# Nanobody mutations against dynein light chain roadblock

The target is dynein light chain roadblock: MAEVEERIARIKNHKGVKGLLIVDENGKFLRSTMSSSGNDTAPKQYAQKVTELAKKARSVVRDIDPLNDLTFFRVRSKRQEIMVAPDKNLFLIVIQQPQEDNE

The starting nanobody, numbered sequentially like the target rather than by an antibody scheme: QVQLVESGGALVQPGGSLRLSCAASGFTYKILLVRWYRQAPGKEREWVAGMLSIGGQTSYEDSVKGRFTISRDDARNTVYLQMNSLKPEDTAVYYCNVLSLGEYWGQGTQVTVSS

This is the structural model for those sequences.
Amino acid sequence: MAEVEERIARIKNHKGVKGLLIVDENGKFLRSTMSSSGNDTAPKQYAQKVTELAKKARSVVRDIDPLNDLTFFRVRSKRQEIMVAPDKNLFLIVIQQPQEDNE
Amino acid sequence: QVQLVESGGALVQPGGSLRLSCAASGFTYKILLVRWYRQAPGKEREWVAGMLSIGGQTSYEDSVKGRFTISRDDARNTVYLQMNSLKPEDTAVYYCNVLSLGEYWGQGTQVTVSS
Repeated sequence: MAEVEERIARIKNHKGVKGLLIVDENGKFLRSTMSSSGNDTAPKQYAQKVTELAKKARSVVRDIDPLNDLTFFRVRSKRQEIMVAPDKNLFLIVIQQPQEDNE
Repeated sequence: QVQLVESGGALVQPGGSLRLSCAASGFTYKILLVRWYRQAPGKEREWVAGMLSIGGQTSYEDSVKGRFTISRDDARNTVYLQMNSLKPEDTAVYYCNVLSLGEYWGQGTQVTVSS
């Protein structure tokens, strides 16, 4: 459908990005633009696991300094990079290829 | 209510520079992705540049790479496109595009490069 093709085109207009996820505090999808990745049906696993990690990271930041708050974190692995930003009751999640020019 | 207002379009000579602005207001949730598109008369709208709000990664269409720079001022909630070494081929209406929970477009600003 045109709606799906439009979402795919949006991702291709930002090179290196494999997926964009917007999830609530329970890891439920509000938007998901995961590119096809072969046999991987992983958007649900990303949402659940990344939400758990984001909540912990936010808790750590707030526990160390109650006047502070988490704004952003990045997890780089061998095959991908996951970036997370809290926004009110949501988490914004970007999954992308590791940066080659980030030296 | 969500609003995107572009400004800065003008008539300039080849080799000149312009800075386009896109003022964003009324967003309930953070902006995830900001992009600039352009549309020349009789042509399809084409992507020019993009920036992820988290991480700040930028990307550019090949014909503008090295000449155009996308940037953002979080305090003013404004996105910029710095355009240097302008060519007649850059003549177009430039549109600001924002992805949040929804996708939003500005009204466009005209850039004309001619001698």

Every structure and binding outcome here is a computed prediction; none has been measured.

## Across the binder's CDR loops

Trial 1. The starting design has no reliable pose, so its contacts are unknown. True or false: Y29H/L52I/Q57D/L101I, spanning all three CDRs, is predicted to outperform it in binding the target.

Result: True, and the variant becomes the running best. H29 hydrogen-bonds to target D87, I52 rests against target M83, and I101 meets target I22. D57 forms a salt bridge with target R74, although the like-charged target E81 is nearby. Polar pairing and hydrophobic contact plausibly both help, but no single mutation can take the credit.

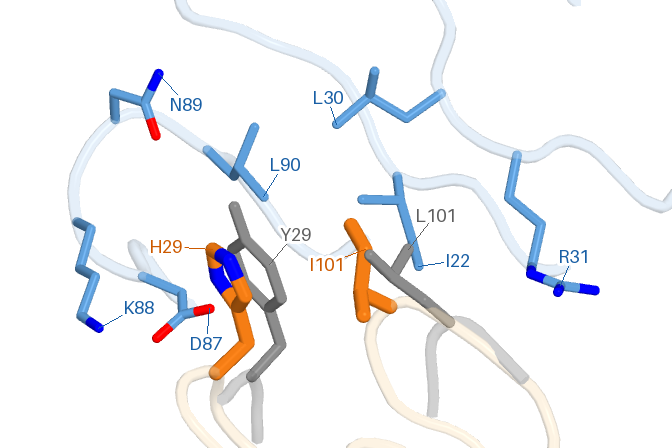
Y29H and L101I near target D87, I22 and L90, with old side chains gray, new ones orange and target residues blue. These views use one predicted model apiece and draw its polar contacts as dashes; some don't hold up in repeat predictions, and the text doesn't count them.

Trial 2. In CDR3, S100 only grazes target I22. Would S100Y make a stronger or a weaker candidate for binding?

Result: Weaker, the prediction suggests. The variant has no dependable pose. Tyrosine's bulk may disturb the loop, but the contacts do not settle the cause.

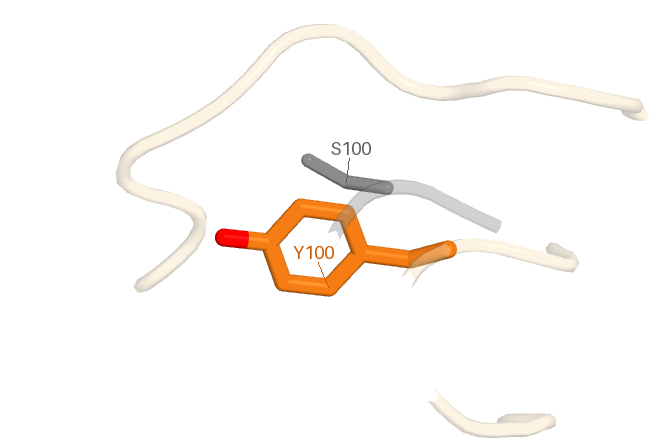
S100Y, with no target residue close enough to draw.

Trial 3. In CDR1, H29 and K30 both engage target D87, and K30 also bonds to the backbone of target P86. CDR2's I54 lies against target F72, M83 and A85, while CDR3's E103 has no consistent partner. Would H29N/K30Y/I54M/E103W disrupt binding?

Result: Yes, predicted binding is badly disrupted, and the pose becomes uncertain. Changing a polar anchor and a hydrophobic contact together may be too much, though their effects cannot be separated.

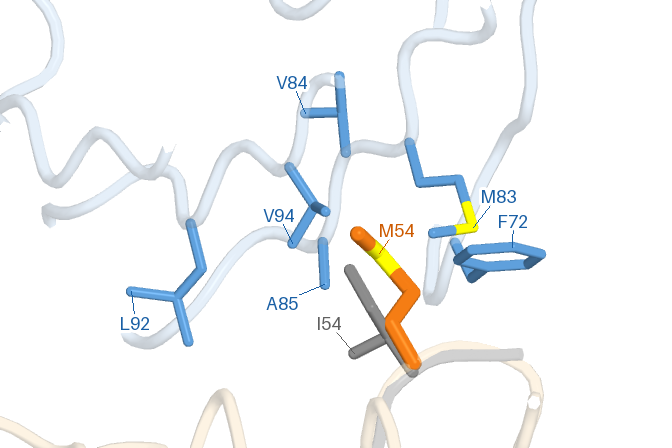
I54M, laid onto the earlier design's pose, beside target F72, M83 and A85.

Trial 4. CDR3's G102 brushes target R31. Could G102P weaken the interaction?

Result: Yes, it is expected to weaken it. No clear pose emerges. Proline restricts the backbone and removes its amide hydrogen, which may prevent the loop from taking the shape it needs.

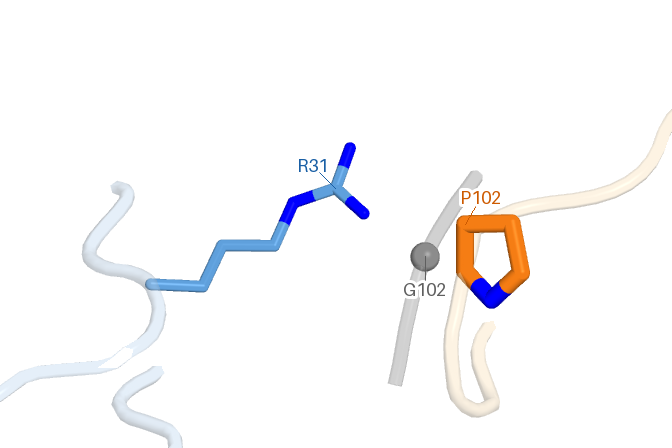
G102P beside target R31.

Trial 5. CDR3's I101 sits against target I22. Is the predicted effect of I101F on affinity positive, negative or null?

Result: Negative. The binder can no longer be placed with confidence. Both side chains are hydrophobic, so the ring's size or shape is the likelier problem.

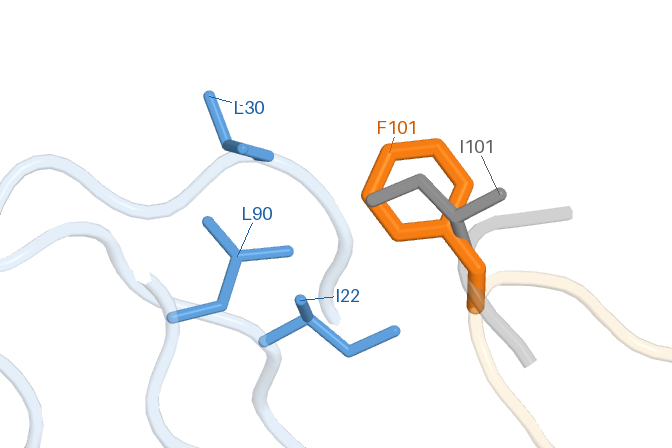
I101F near target I22, L30 and L90.

## CDR1 beside target P86 and D87

Trial 6. K30 hydrogen-bonds to the backbone of target P86, lies along target D87, and bonds to D87 through its own backbone. Can K30F out-bind the running best?

Result: No, it falls short in the prediction, with no settled pose. Phenylalanine has no side-chain donor for the P86 backbone, and it removes a positive charge beside an acidic residue. Either could matter.

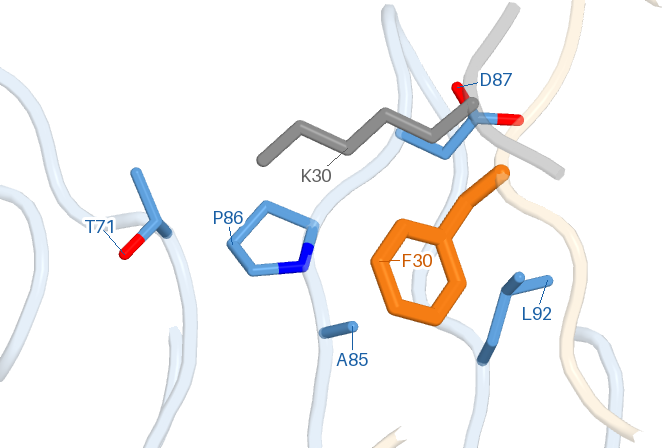
K30F near target P86, D87 and L92.

Trial 7. True or false: K30R, replacing the same lysine beside target P86 and D87, would outperform the running best.

Result: False, the two are predicted to tie, and K30 stays. Arginine keeps these contacts and adds a hydrogen bond to the backbone of target T71, while binder L33 gains contact with target H14. The additions bring no clear benefit. Taken with K30F, this suggests that the position suits a long, positively charged donor.

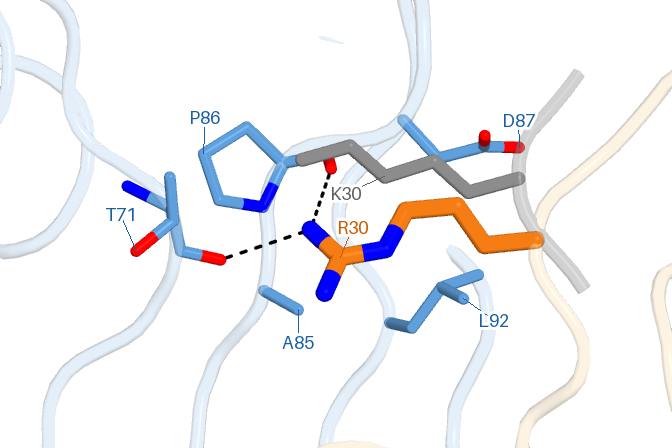
K30R near target T71, P86 and D87.

## CDR2 at target R74, with neighboring loops

Trial 8. In CDR2, D57 pairs with target R74, and G55 skims target F72 and R74. CDR1's T28 bonds through its backbone to target K88, and CDR3's E103 makes no lasting contact. Would T28P/G55K/D57G/E103D be a stronger or a weaker candidate?

Result: Weaker, as modelled, and its placement is unreliable. Removing the salt bridge while adding a positive charge near target R74 is a plausible cause, though proline could also alter CDR1.

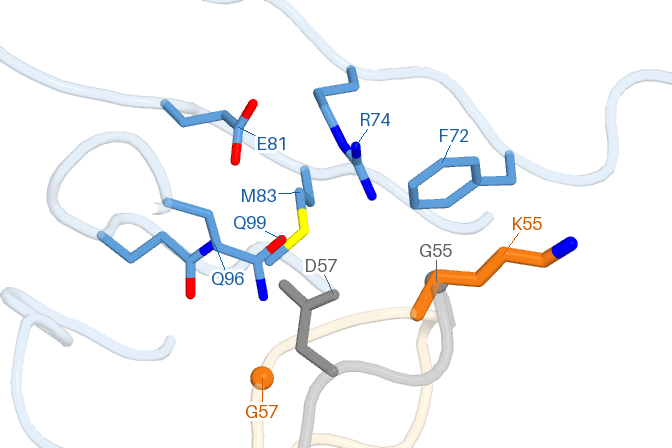
G55K and D57G near target F72, R74 and E81.

Trial 9. CDR2's I52 touches target M83 and D57 pairs with target R74. In CDR3, I101 and, more faintly, S100 touch target I22. Would I52N/D57W/S100G/I101E disrupt binding?

Result: Yes, severely, according to the prediction. No trustworthy pose remains. Polar groups replace hydrophobic ones at 52 and 101, and tryptophan cannot form the salt bridge, so several mismatches probably add up.

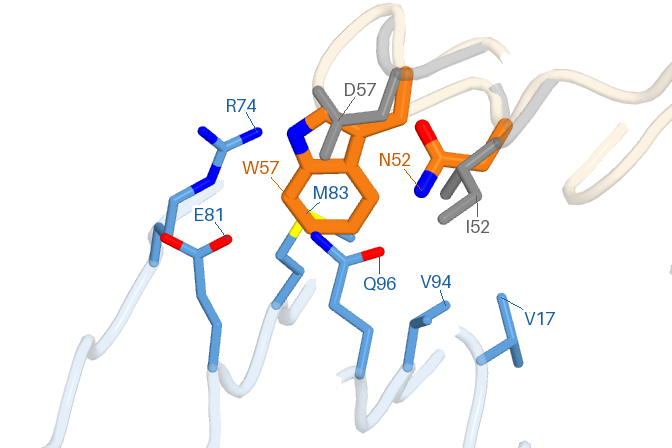
D57W and I52N, laid onto the earlier design's pose, near target R74, M83 and V94.

Trial 10. Besides D57 at target R74 and I101 at target I22, the binder has light contacts from CDR2's S59 to target K15 and from G102 to target R31. Could D57G/S59G/I101D/G102L weaken the interaction?

Result: Yes, the computed weakening is large, and the pose is again unresolved. Like trial 9, this variant removes D57 and puts an acid at the hydrophobic position 101. Both are suspects, but neither is tested alone.

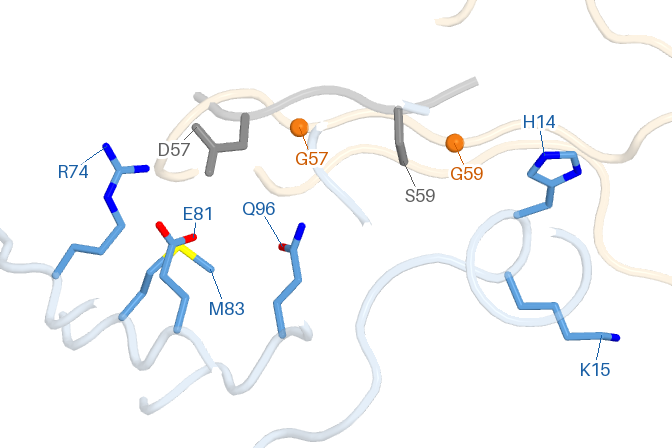
D57G and S59G near target K15, R74 and E81.

## Around target L20, I22 and R31

Trial 11. CDR1's L32 nestles against L20, L92 and V94 on the target's strands. Is the predicted effect of L32I on affinity positive, negative or null?

Result: Positive, and L32I joins the running best. I32 keeps target L20 and L92 but trades V94 for I22. Binder L33 now meets target L20, and the backbone of G55 bonds to target R74. Isoleucine is the same size as leucine but branches closer to the backbone, which may seat the binder better on this hydrophobic patch.

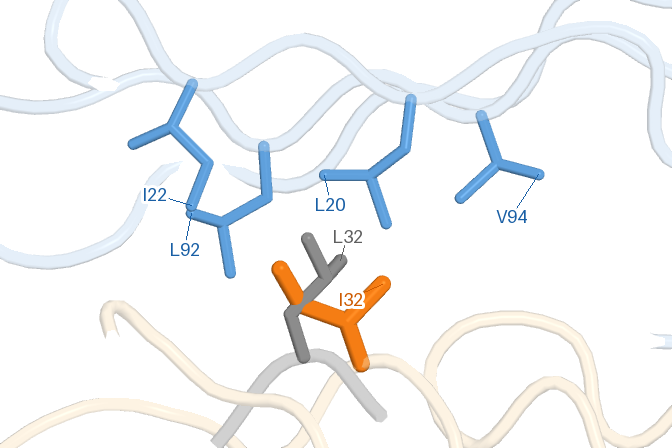
L32I among target L20, I22, L92 and V94.

Trial 12. With I32 in place, I101 makes only glancing contact with target I22, R31 and L90. Can I101F out-bind this running best?

Result: No, it is predicted to fall short. This time there is a pose, with F101 pressed against target V4, I22 and L90. The added contact does not explain the loss, but phenylalanine has now trailed isoleucine in both backgrounds, suggesting that a ring fits poorly here.

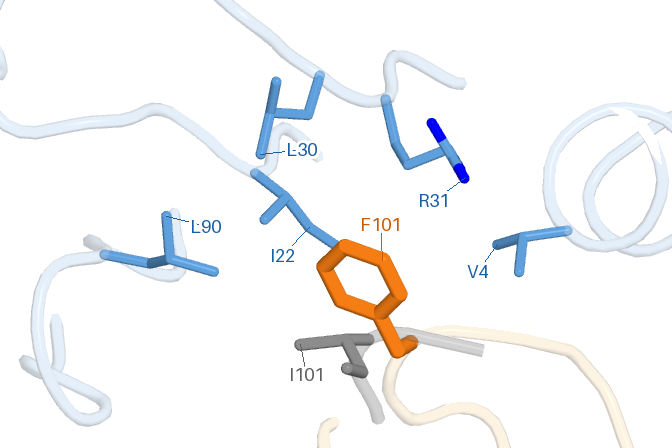
I101F near target V4, I22 and L90.

Trial 13. H29 bonds to target D87, and the backbone of G55 to target R74. S59 grazes target H14 and K15, as I101 does target I22, R31 and L90. True or false: H29R/G55M/S59Q/I101W would outperform the running best.

Result: False, it is expected to underperform by a wide margin, with no credible pose. Every replacement is larger, so crowding is possible. Tryptophan at 101 fits the earlier pattern for rings, without being shown to be the cause.

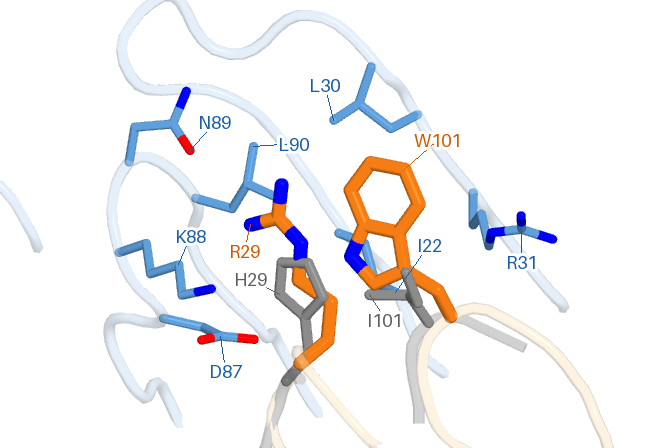
H29R and I101W near target D87, I22 and L90.

Trial 14. G102 still just reaches target R31. Would G102R give a stronger or a weaker candidate?

Result: Neither; it seems equivalent in the prediction, and G102 stays. R102 finds no stable partner, and framework W47 loses contact with target H14. Since a long side chain is tolerated, the earlier trouble with proline probably reflects backbone constraints more than size.

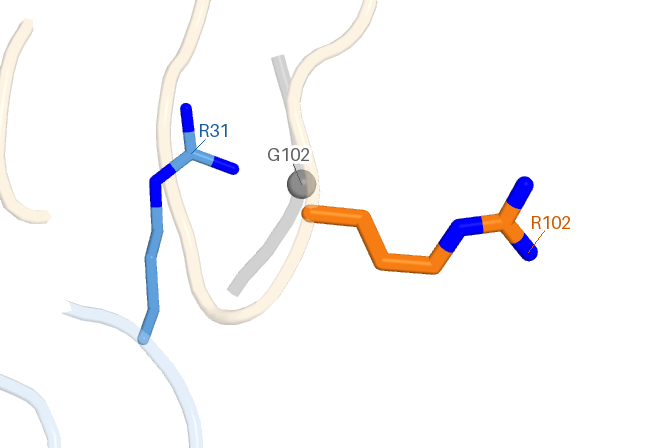
G102R beside target R31.

Trial 15. CDR3's L99 leans on target L20. Would L99I disrupt binding?

Result: No, it enhances predicted binding and is carried forward. I99 itself makes only faint contact with L20, and the gains appear elsewhere. R35 hydrogen-bonds to target H14, I52 reaches target Q96, and the backbone of I101 bonds to target R31. The altered branching may let the surrounding loops settle more favorably.

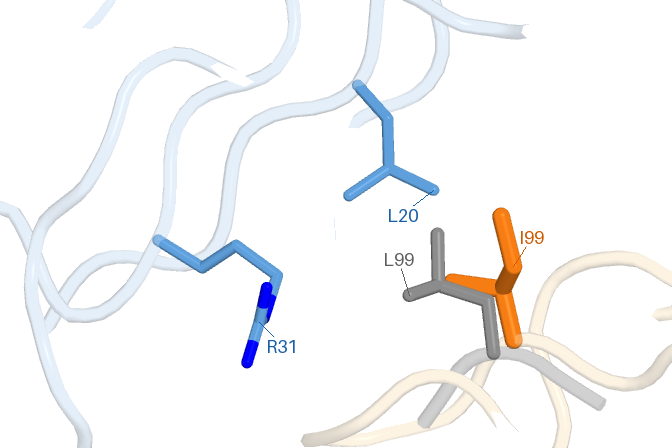
L99I near target L20 and R31.

## Target H14 and the face of CDR2

Trial 16. CDR1's R35 bonds to target H14, which CDR2's G50 lightly touches. D57 engages target R74 and Q96, and G102 brushes target R31. Could R35Q/G50D/D57E/G102S weaken the interaction?

Result: Yes, it is predicted to weaken it greatly. D50 bonds to H14, but Q35 scarcely reaches that residue, and S102 still only brushes R31. E57 lies against target Q99, without the bonds to R74 and Q96. Binder W47 and S59 lose their hold on target K15. Keeping the charge at 57 does not preserve the salt bridge here, although the other mutations may contribute.

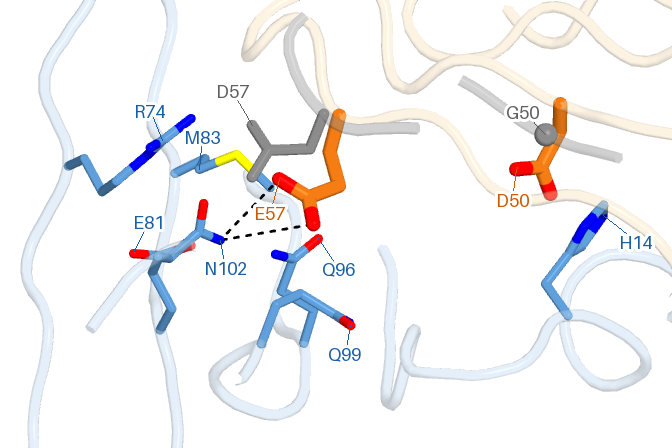
D57E and G50D near target H14, R74 and Q99.

Trial 17. R35 and G50 flank target H14, I52 covers target V17, M83, V94 and Q96, and the backbone of G55 bonds to target R74. Is the effect of R35K/G50S/I52V/G55V on affinity positive, negative or null?

Result: Strongly negative, as computed. K35 moves to target N13, S50 rests on H14, and the shorter V52 keeps only V94. V55 touches target F72, R74 and M83 but loses the backbone bond. H29 gains target L90, while L33 loses target H14, I54 loses target F72, and S59 loses its bond to target K15. The new contacts apparently cannot replace those displaced.

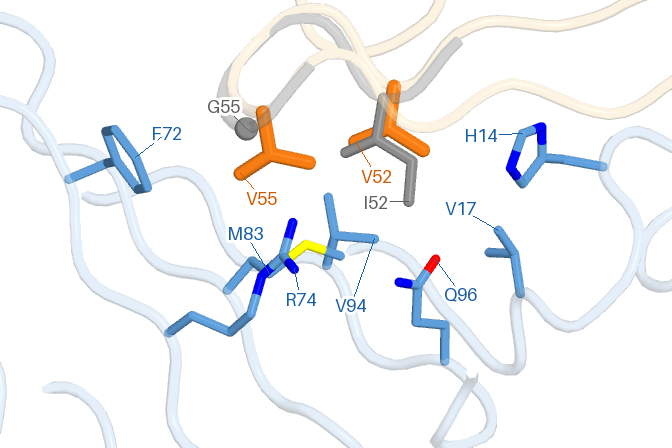
I52V and G55V near target V17, F72, R74 and V94.

Trial 18. G50 has no side chain and only just meets target H14. Can G50R out-bind the running best?

Result: No, it falls far short in the prediction. The pose shifts, and R50 forms a salt bridge with target D101 while approaching the like-charged target R74. Binder L33 and R35 both lose target H14. Arginine probably cannot fit the original arrangement, and the poor showing of the variants carrying D50 or S50 is consistent with limited room.

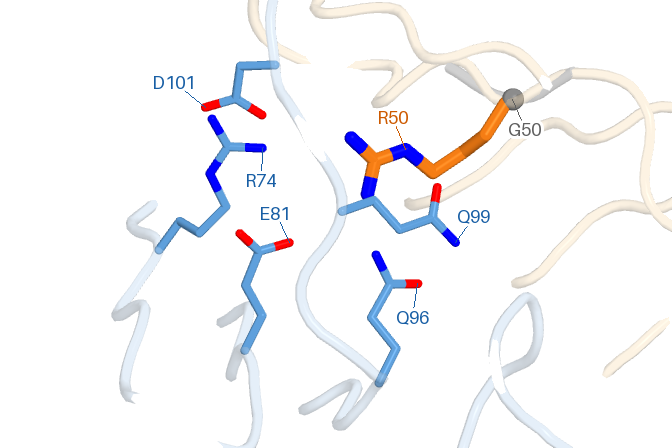
G50R, with the old binder laid onto the new pose, near target R74, E81 and D101.

## What the target wants from a binder

The overall best design comes from trial 15 and carries Y29H/L32I/L52I/Q57D/L99I/L101I. It is predicted to bind far better than the start, with a moderately confident interface.

Its sequence is: QVQLVESGGALVQPGGSLRLSCAASGFTHKIILVRWYRQAPGKEREWVAGMISIGGDTSYEDSVKGRFTISRDDARNTVYLQMNSLKPEDTAVYYCNVISIGEYWGQGTQVTVSS

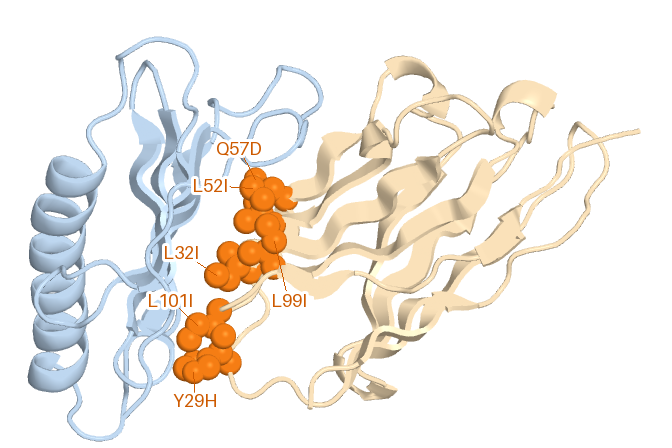
The whole final complex, with the target pale blue, the binder pale orange and side chains that differ from the start as orange spheres.

The predictions favor aliphatic side chains against the target's strands: binder I32 on L20, I22 and L92, I52 on V17, M83 and V94, and I54 on F72, M83 and A85. Shape matters, since isoleucine beats leucine at binder positions 32 and 99, and phenylalanine at 101.

Around this core, they favor H29 and a lysine or arginine at 30 for the target's P86–D87 segment, D57 for target R74 and Q96, and R35 for target H14. Support for H29, R35, I52, I54 and D57 comes only from contacts and combined mutations. Framework residues Y37, W47 and D62 add contacts along the target's K12–K15 loop.

The predictions argue for keeping glycine at binder position 50 and, less certainly, at 55. They disfavor aromatic rings at 30, 100 and 101, proline at 102, and combinations that sacrifice the R74 salt bridge or the hold on target H14.